# Designing a minibinder for acetolactate synthase isozyme 1 small subunit

Target, acetolactate synthase isozyme 1 small subunit: MQKQHDNVILELTVRNHPGVMTHVCGLFARRAFNVEGILCLPIQGSEHSRIWLLVNDDQRLEQMMAQIDKLEDVTNVARNQSDPTMFNKIAVFFE

Starting minibinder: GYTEEEILEAIKKKLRKVKKKLRKKKPSIFVLRIEFGGLVIYLVIRPPNASGSAETFARLFLAAESDEEAILVEQ

In silico complex, binder last:
């Protein structure tokens, strides 16, 4: 049994336009790239939202980030920029 | 504005309210829409041990926008 690294958090900044999440999710679905969780919060006082994606550490991740960054409404993509504790505290409710 | 701690507590409160229902329904993927202080927060989770593939991910987002799949909205 191979032990996998813990999950990685991708942090996206996106414009508040219809269809943004569908485009992001479509990229992952097309490549059969699993997503374990999504948290979407408006950035207070802004026309943007923050999206955190909890994903598995996968060798395709850098390629995926590059594709996300090409989406019209995505203004920033970064990994491990947020405190992962929030997802861990939330995930415990589902074990 | 609200702090991250305050937002986290709002999410936890919602999760506590729906935990029993989610354990009974055992959905493959669920969406929570949480209203807090004029903010609308979306949380989408694939529960541990749930069968589901990346191919259903686009349907997950569509369900989230329509609130059709498993949404509890806090007043």
């Amino acid at each position: 049994m191979q032990k996998q690294h813990d999950n990685v958090i991708l942090e996206l900044t996106v414009r508040n336009h219809p269809g943004v999440m569908t485009h992001v999710c479509g990229l992952f679905a097309r490549r059969a790239f699993n997503v374990e969780g999504i948290l979407c919060l408006p950035i207070q006082g802004s026309e943007h939202s923050r999206i955190w994606l909890l994903v598995n550490d996968d060798q395709r991740l850098e390629q995926m980030m590059a594709q996300i960054d090409k989406l019209e409404d995505v203004t920033n993509v970064a990994r491990n920029q947020s405190d992962p504790t929030m997802f861990n505290k939330i995930a415990v409710f589902f074990e | 504005g609200y702090t991250e701690e305050e937002i986290l507590e709002a999410i936890k409160k919602k999760l506590r309210k729906v935990k029993k229902k989610l354990r009974k329904k055992k959905p493959s993927i669920f969406v929570l829409r949480i209203e807090f202080g004029g903010l609308v927060i979306y949380l989408v989770i694939r529960p541990p041990n749930a069968s589901g593939s990346a191919e259903t991910f686009a349907r997950l987002f569509l369900a989230a926008e329509s609130d059709e799949e498993a949404i509890l909205v806090e007043q």

Every structure and binding change described here is computed by a prediction model, not measured.

## The binder's strands and flanking helices

The first mutant is I11F/V44Y/F57I. Binder I11, in helix 1, rests on target I90; V44, in strand 2, pairs its backbone with target I38 and touches that residue; F57, in helix 2, lies against target V35 and I38. Predicted binding is greatly impaired, and the starting design remains the incumbent, the best so far. The model cannot place the mutant reliably. The new aromatic rings may crowd the interface, but no single substitution can be blamed.

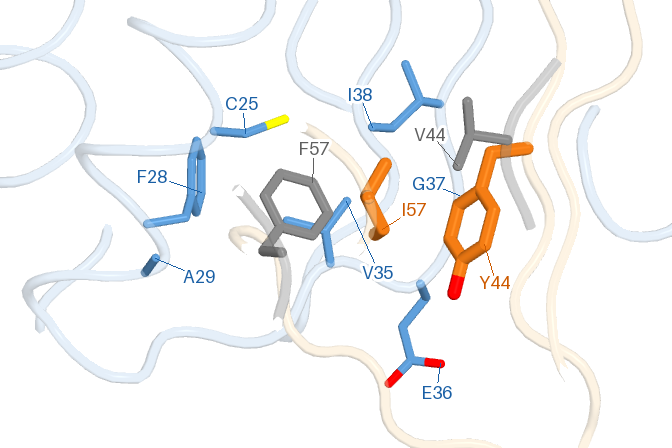
V44Y and F57I near target V35, G37 and I38, with old side chains in gray, new ones in orange and target residues in blue. Dashes in these pictures mark polar contacts in a single prediction; the text goes by what most predictions agree on, which may be fewer bonds.

K19R/F30G/V44L changes a helix 1 lysine that grazes target F93, a strand 1 phenylalanine that meets target F94, and again the valine facing target I38. It is predicted to impair binding severely and is dropped. The pose is too uncertain for contacts to be read, though glycine at 30 removes a ring and may destabilize the strand.

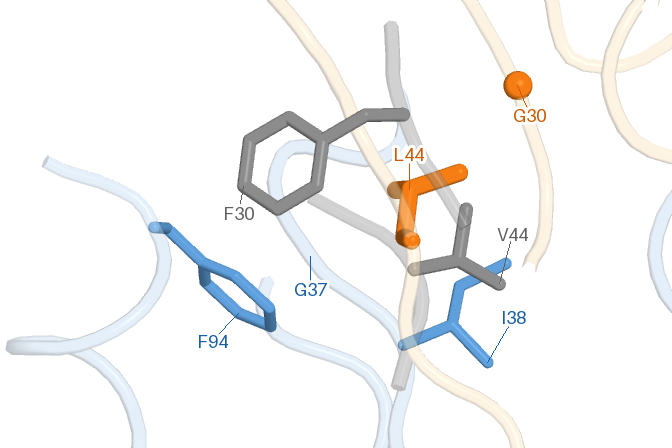
V44L and F30G with target G37, I38 and F94.

F61H replaces a helix 2 ring that sits against target M21. The model expects impaired binding, so F61 stays. No dependable pose emerges; a more polar ring may suit methionine less well in this design.

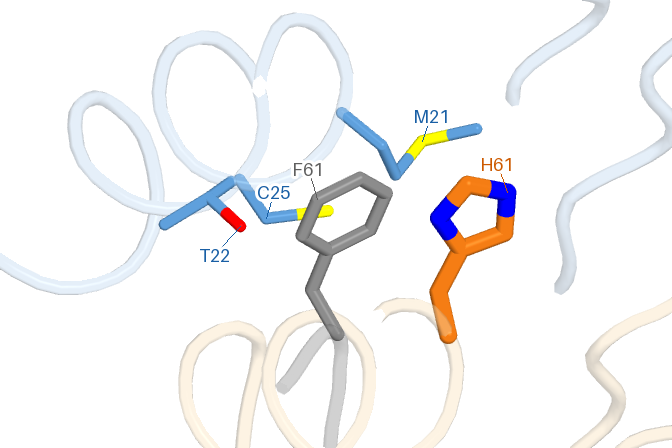
F61H with target M21, T22 and C25.

K19R/I45M/R46K revisits the lysine beside target F93 and alters two strand 2 residues. Binder I45 touches target F94, while R46 forms both backbone hydrogen bonds and a salt bridge with target E36. Predicted binding improves greatly, and this mutant becomes the incumbent. R19 still only brushes F93, M45 reaches target F87, and K46 keeps both links to E36 while also lying against it. Binder R23 gains a hydrogen bond to the backbone of target E95. Flexible methionine may fit the target's aromatic helix better than branched isoleucine, but the credit belongs to the set.

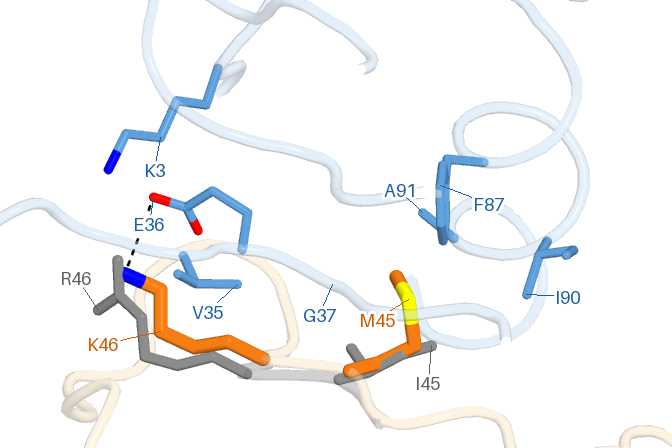
R46K and I45M with target V35, E36, G37, F87 and I90.

## Side chains facing the target's helices

In L8M/A58M, the helix 1 leucine has been skimming target M86 and I90, and the helix 2 alanine sits against target C25. The pair is predicted to impair binding and is set aside. M8 settles on I90 and M58 reaches target T22 as well as C25, but binder Y2 loses its backbone hydrogen bond to target Q44. The longer side chains may shift the binder slightly out of place.

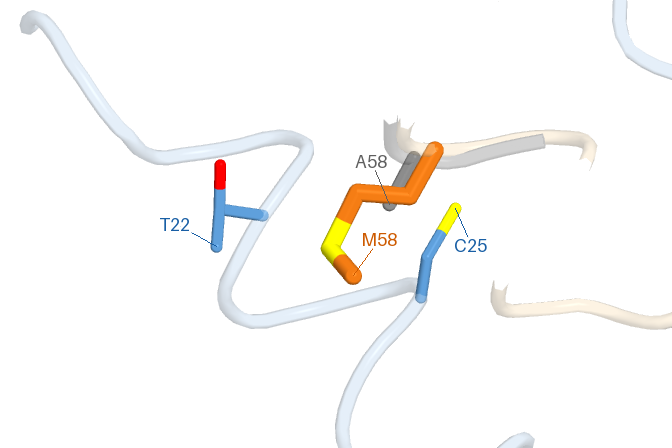
A58M with target T22 and C25.

M45F puts a ring in place of the methionine touching target F87. Binding is predicted to be far weaker, so M45 stays. F45 contacts target F87, I90, A91 and F94, yet binder L15 loses F94, and the hydrogen bonds from Y2 and R23 disappear. The rigid ring probably wedges against the target helix, gaining local contact at its neighbors' expense.

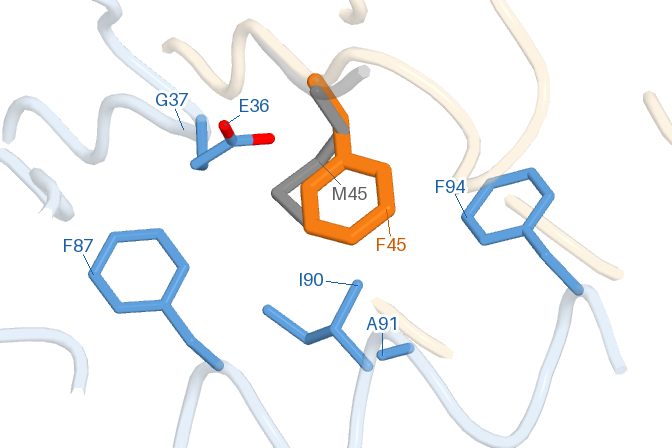
M45F with target F87, I90, A91 and F94.

F57M acts on the helix 2 phenylalanine spread across target V35, E36, G37 and I38. It is predicted to improve binding and is carried forward. M57 keeps all of these but E36, and binder A54 gains target C25 and V35 while leaving F28. The slimmer, flexible side chain may let helix 2 seat more closely. The gain comes even though binder K46 loses its salt bridge with E36.

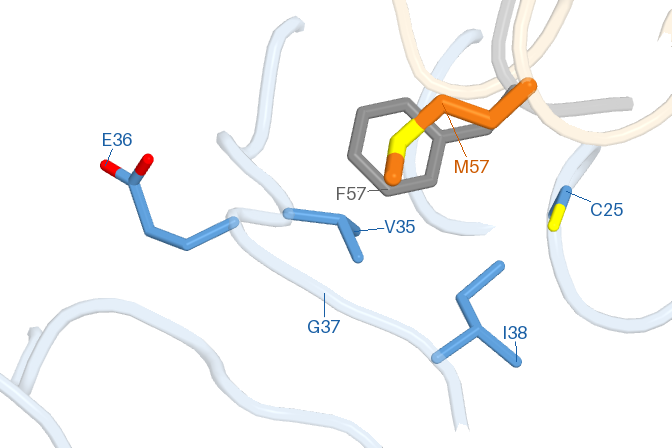
F57M with target C25, V35, E36, G37 and I38.

F30M/A54Y changes the strand 1 ring on target F94 and the helix 2 alanine nestled among target C25, A29 and V35. The prediction is a large impairment, and the incumbent stands. M30 still meets F94. Y54 touches V35 and E36 and hydrogen-bonds to the E36 backbone, but leaves C25 and A29, while binder K46 loses a hydrogen bond to target N34. Tyrosine seems too large for the alanine's niche, though F30M may contribute.

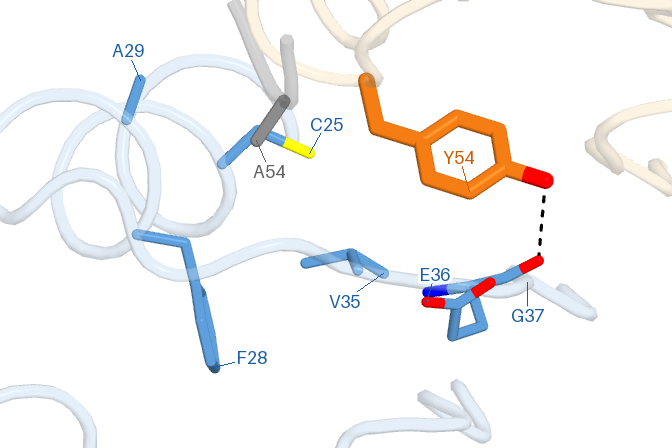
A54Y with target C25, A29, V35 and E36.

V44I/M45A enlarges the strand residue on target I38 and trims the one on target F87. Predicted binding is essentially unchanged, and neither substitution is kept. I44 preserves the backbone pairing and contact with I38, while A45 touches target F94 instead of F87. Methionine is therefore dispensable here, at least alongside I44; the two changes could also offset each other.

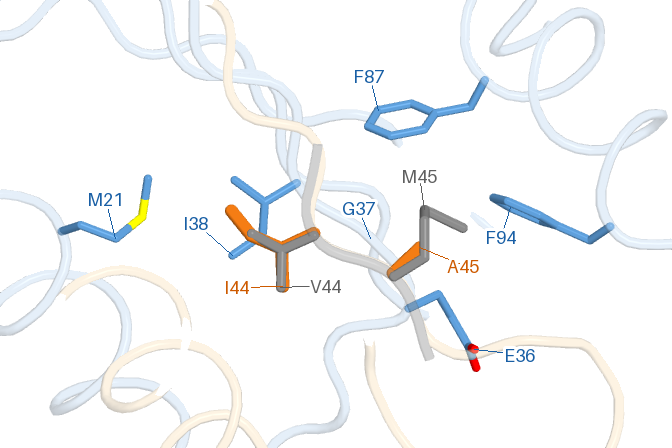
V44I and M45A with target I38, F87 and F94.

## The target's C-terminus and the binder's second helix

K12L/P47R replaces a helix 1 lysine lying on target F93 and a proline just after strand 2 that has no lasting target contact. The model predicts improved binding, making this the new incumbent. L12 keeps the F93 contact, and R47 lies against target F94 and hydrogen-bonds to its backbone. Leucine offers F93 a nonpolar partner and removes a positive charge that, in the starting design, sat near target K89. Either this or the new arginine contact could explain the gain.

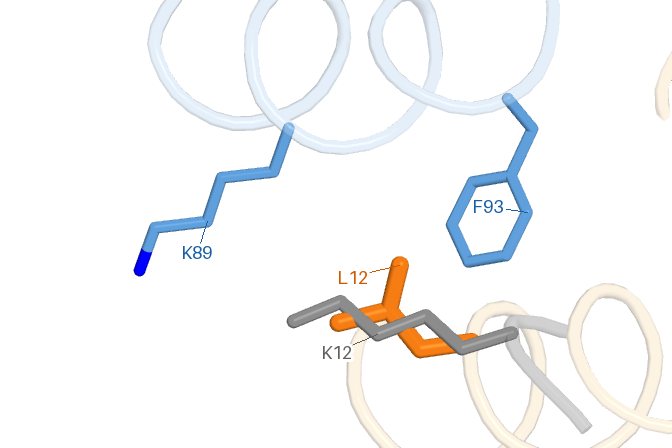
K12L with target K89 and F93.

L62P targets a helix 2 leucine with only a glancing contact to target T22. It is predicted to impair binding sharply and is discarded. P62 makes no persistent contact, and binder V44 and M57 both lose their packing against target I38. Proline lacks the amide hydrogen a helix needs, so it probably distorts helix 2 and disturbs the nearby interface.

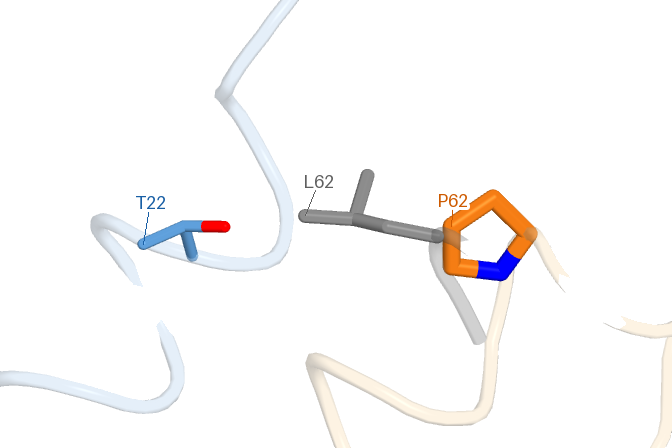
L62P with target T22.

T3S/V44I/F61H combines changes at an N-terminal loop residue that stays clear of the target, the valine on target I38, and the ring now touching target M21 and C40. Predicted binding holds level, and the incumbent is retained. S3 remains uninvolved, I44 behaves like valine, and H61 keeps M21 but not C40. F61H alone impaired predicted binding in the starting design, so its cost appears to depend on context; the contacts do not show why.

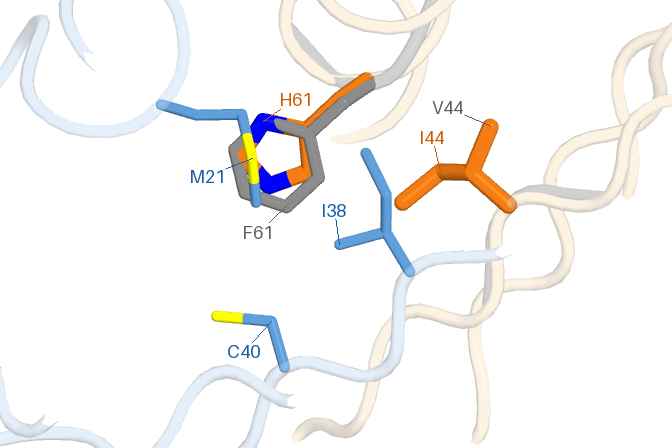
V44I and F61H with target M21, I38 and C40.

## Along the paired strands

M45V/K46N alters adjacent strand 2 residues. In the incumbent, M45 touches target F87, I90 and F94, while K46 pairs with and lies against target E36 and hydrogen-bonds to target N34. A large impairment of binding is predicted, and the mutant is dropped. V45 retains only F94. N46 keeps the lysine's contacts and adds a hydrogen bond to the target V35 backbone, but binder A54 loses V35 and A58 loses target M21. Since alanine at 45 was tolerated alongside I44, shortening alone is an unlikely explanation; valine's branching or the asparagine may be responsible.

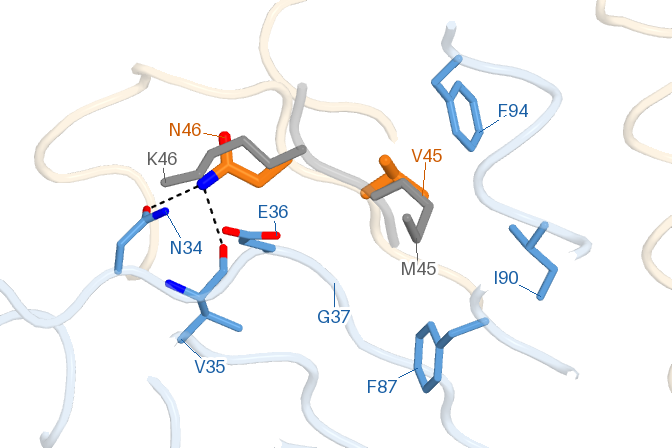
K46N and M45V with target N34, V35, E36, F87, I90 and F94.

L12W/Y42I changes the leucine on target F93 and a strand 2 tyrosine whose backbone pairs with target C40. Predicted binding falls steeply, so both original residues stay. W12 touches target K89 as well as F93, and I42 keeps the pairing, but binder V44 loses its packing on target I38 and M57 loses target V35. Either the bulky tryptophan or the missing tyrosine ring could be shifting the interface.

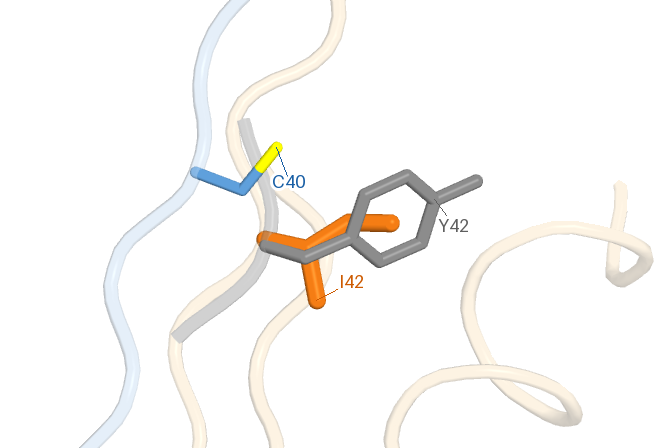
Y42I with target C40.

A58G removes the helix 2 methyl group that touches target M21 and C25. The model sees no real change in binding, and alanine is kept. G58 retains just a faint contact with C25, while binder A54 picks up target F28. The methyl group apparently contributes little.

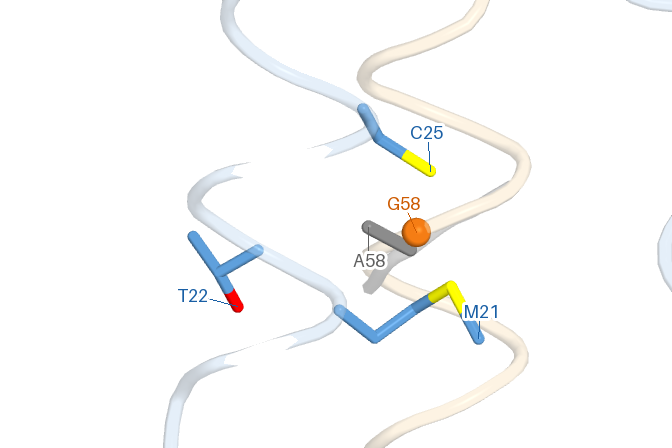
A58G with target M21, T22 and C25.

M57Y returns an aromatic ring to the helix 2 position over target V35 and I38. This is predicted to impair binding, and M57 stays. Y57 keeps both contacts and hydrogen-bonds to the V35 backbone, and binder K46 trades its bond to target N34 for a salt bridge with target E36. However, binder A54 loses V35 and A58 loses target M21. As with phenylalanine, the ring seems to keep helix 2 from settling, a cost the new polar contacts do not repay.

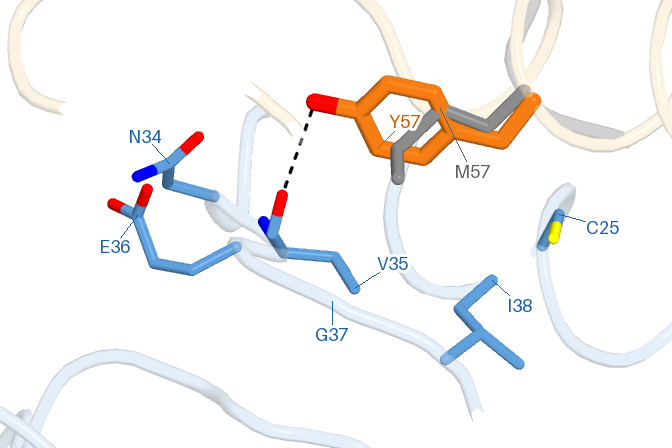
M57Y with target N34, V35, E36 and I38.

L12M/I41P replaces the leucine on target F93 and a strand 2 isoleucine in light contact with target L39, C40 and L41. Binding is predicted to suffer badly, and the incumbent stands. M12 touches target K89 and F93, P41 moves to target P42, and binder K46 again swaps its N34 bond for the E36 salt bridge. Proline beside the pairing residue Y42 may distort the strand, although its effect is not separated from L12M.

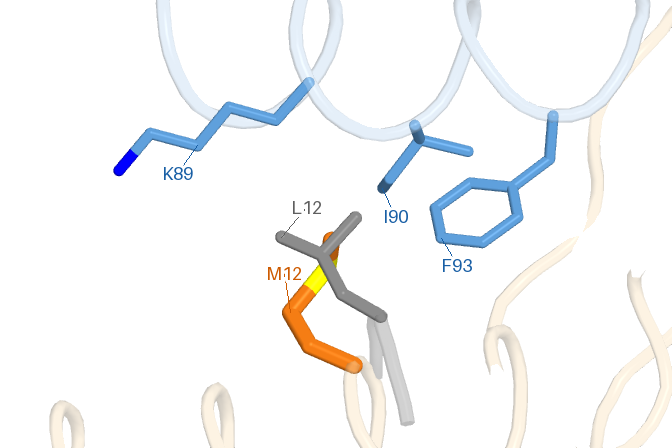
L12M with target K89, I90 and F93.

I41L/A58G pairs a milder change at that same isoleucine with removal of the methyl on target M21 and C25. Predicted binding stays about where it was, and the pair is not adopted. Binder L41 sits more firmly on target L39 and L41, while G58 only grazes C25. Binder I7 gains target W52, but V44, A54 and M57 each give up some packing, so gains and losses may cancel.

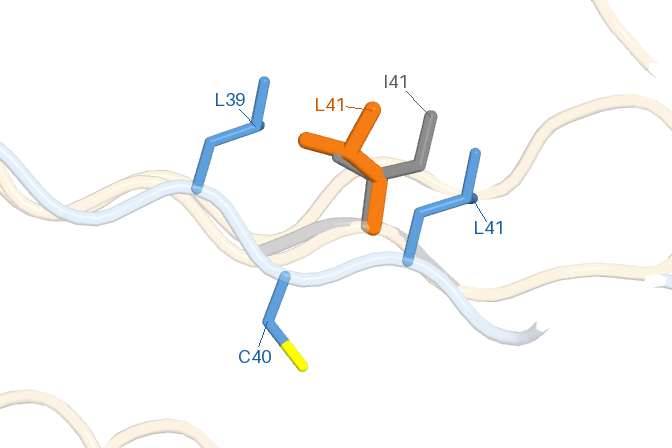
I41L with target L39, C40 and L41.

I41L/V44I changes two strand 2 residues, one skimming target L39, C40 and L41 and the other paired with target I38. The predicted effect on binding is negligible, leaving the incumbent in place. Binder L41 again lies against target L39 and L41, I44 preserves the valine's interactions, and binder F61 loses target C40. These similar aliphatic side chains seem to serve equally well.

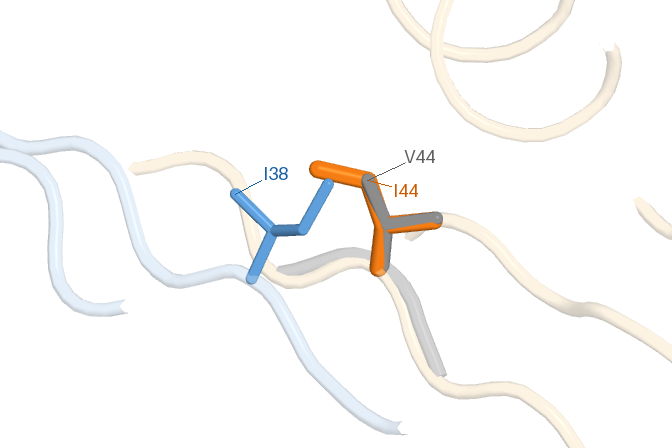
V44I with target I38.

## What the target wants from a binder

The best design carries K12L/K19R/I45M/R46K/P47R/F57M. It is predicted to bind far better than the start, with a confidently modelled interface.

Its sequence: GYTEEEILEAILKKLRKVRKKLRKKKPSIFVLRIEFGGLVIYLVMKRPNASGSAETMARLFLAAESDEEAILVEQ

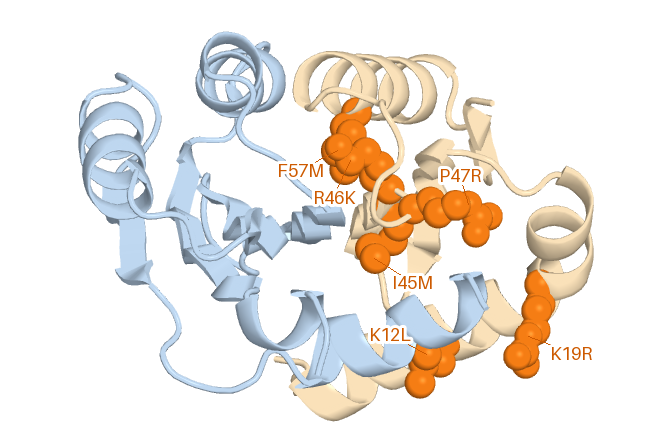
The whole final complex, with the target in pale blue, the binder in pale orange and the side chains that differ from the start as orange spheres.

The predictions favor a binder that extends the target's sheet, pairing the backbones of binder 42, 44 and 46 with target C40, I38 and E36. Valine or isoleucine suits position 44, and isoleucine or leucine suits 41. Lysine is the favored residue at 46, though its salt bridge with E36 appears unnecessary.

On one side of this strand, the target's I90, F93 and F94 call for mostly nonpolar partners, supplied by binder L8, I11, L12, L15, F30 and M45, with R47 adding a hydrogen bond to the F94 backbone. L12, M45, K46 and R47 all arrived in combinations, so their separate contributions are unknown. On the other side, the predictions favor flexible methionine at 57 over target V35 and I38, small residues at 54 and 58 facing target C25, and phenylalanine as the safer choice at 61 against target M21.

They disfavor aromatic rings at 45 and 57 and proline within helix 2, and less certainly proline in strand 2 or bulk at 54 and 58. Extra contacts from one side chain tend not to help predicted binding when its neighbors lose their hold on the target.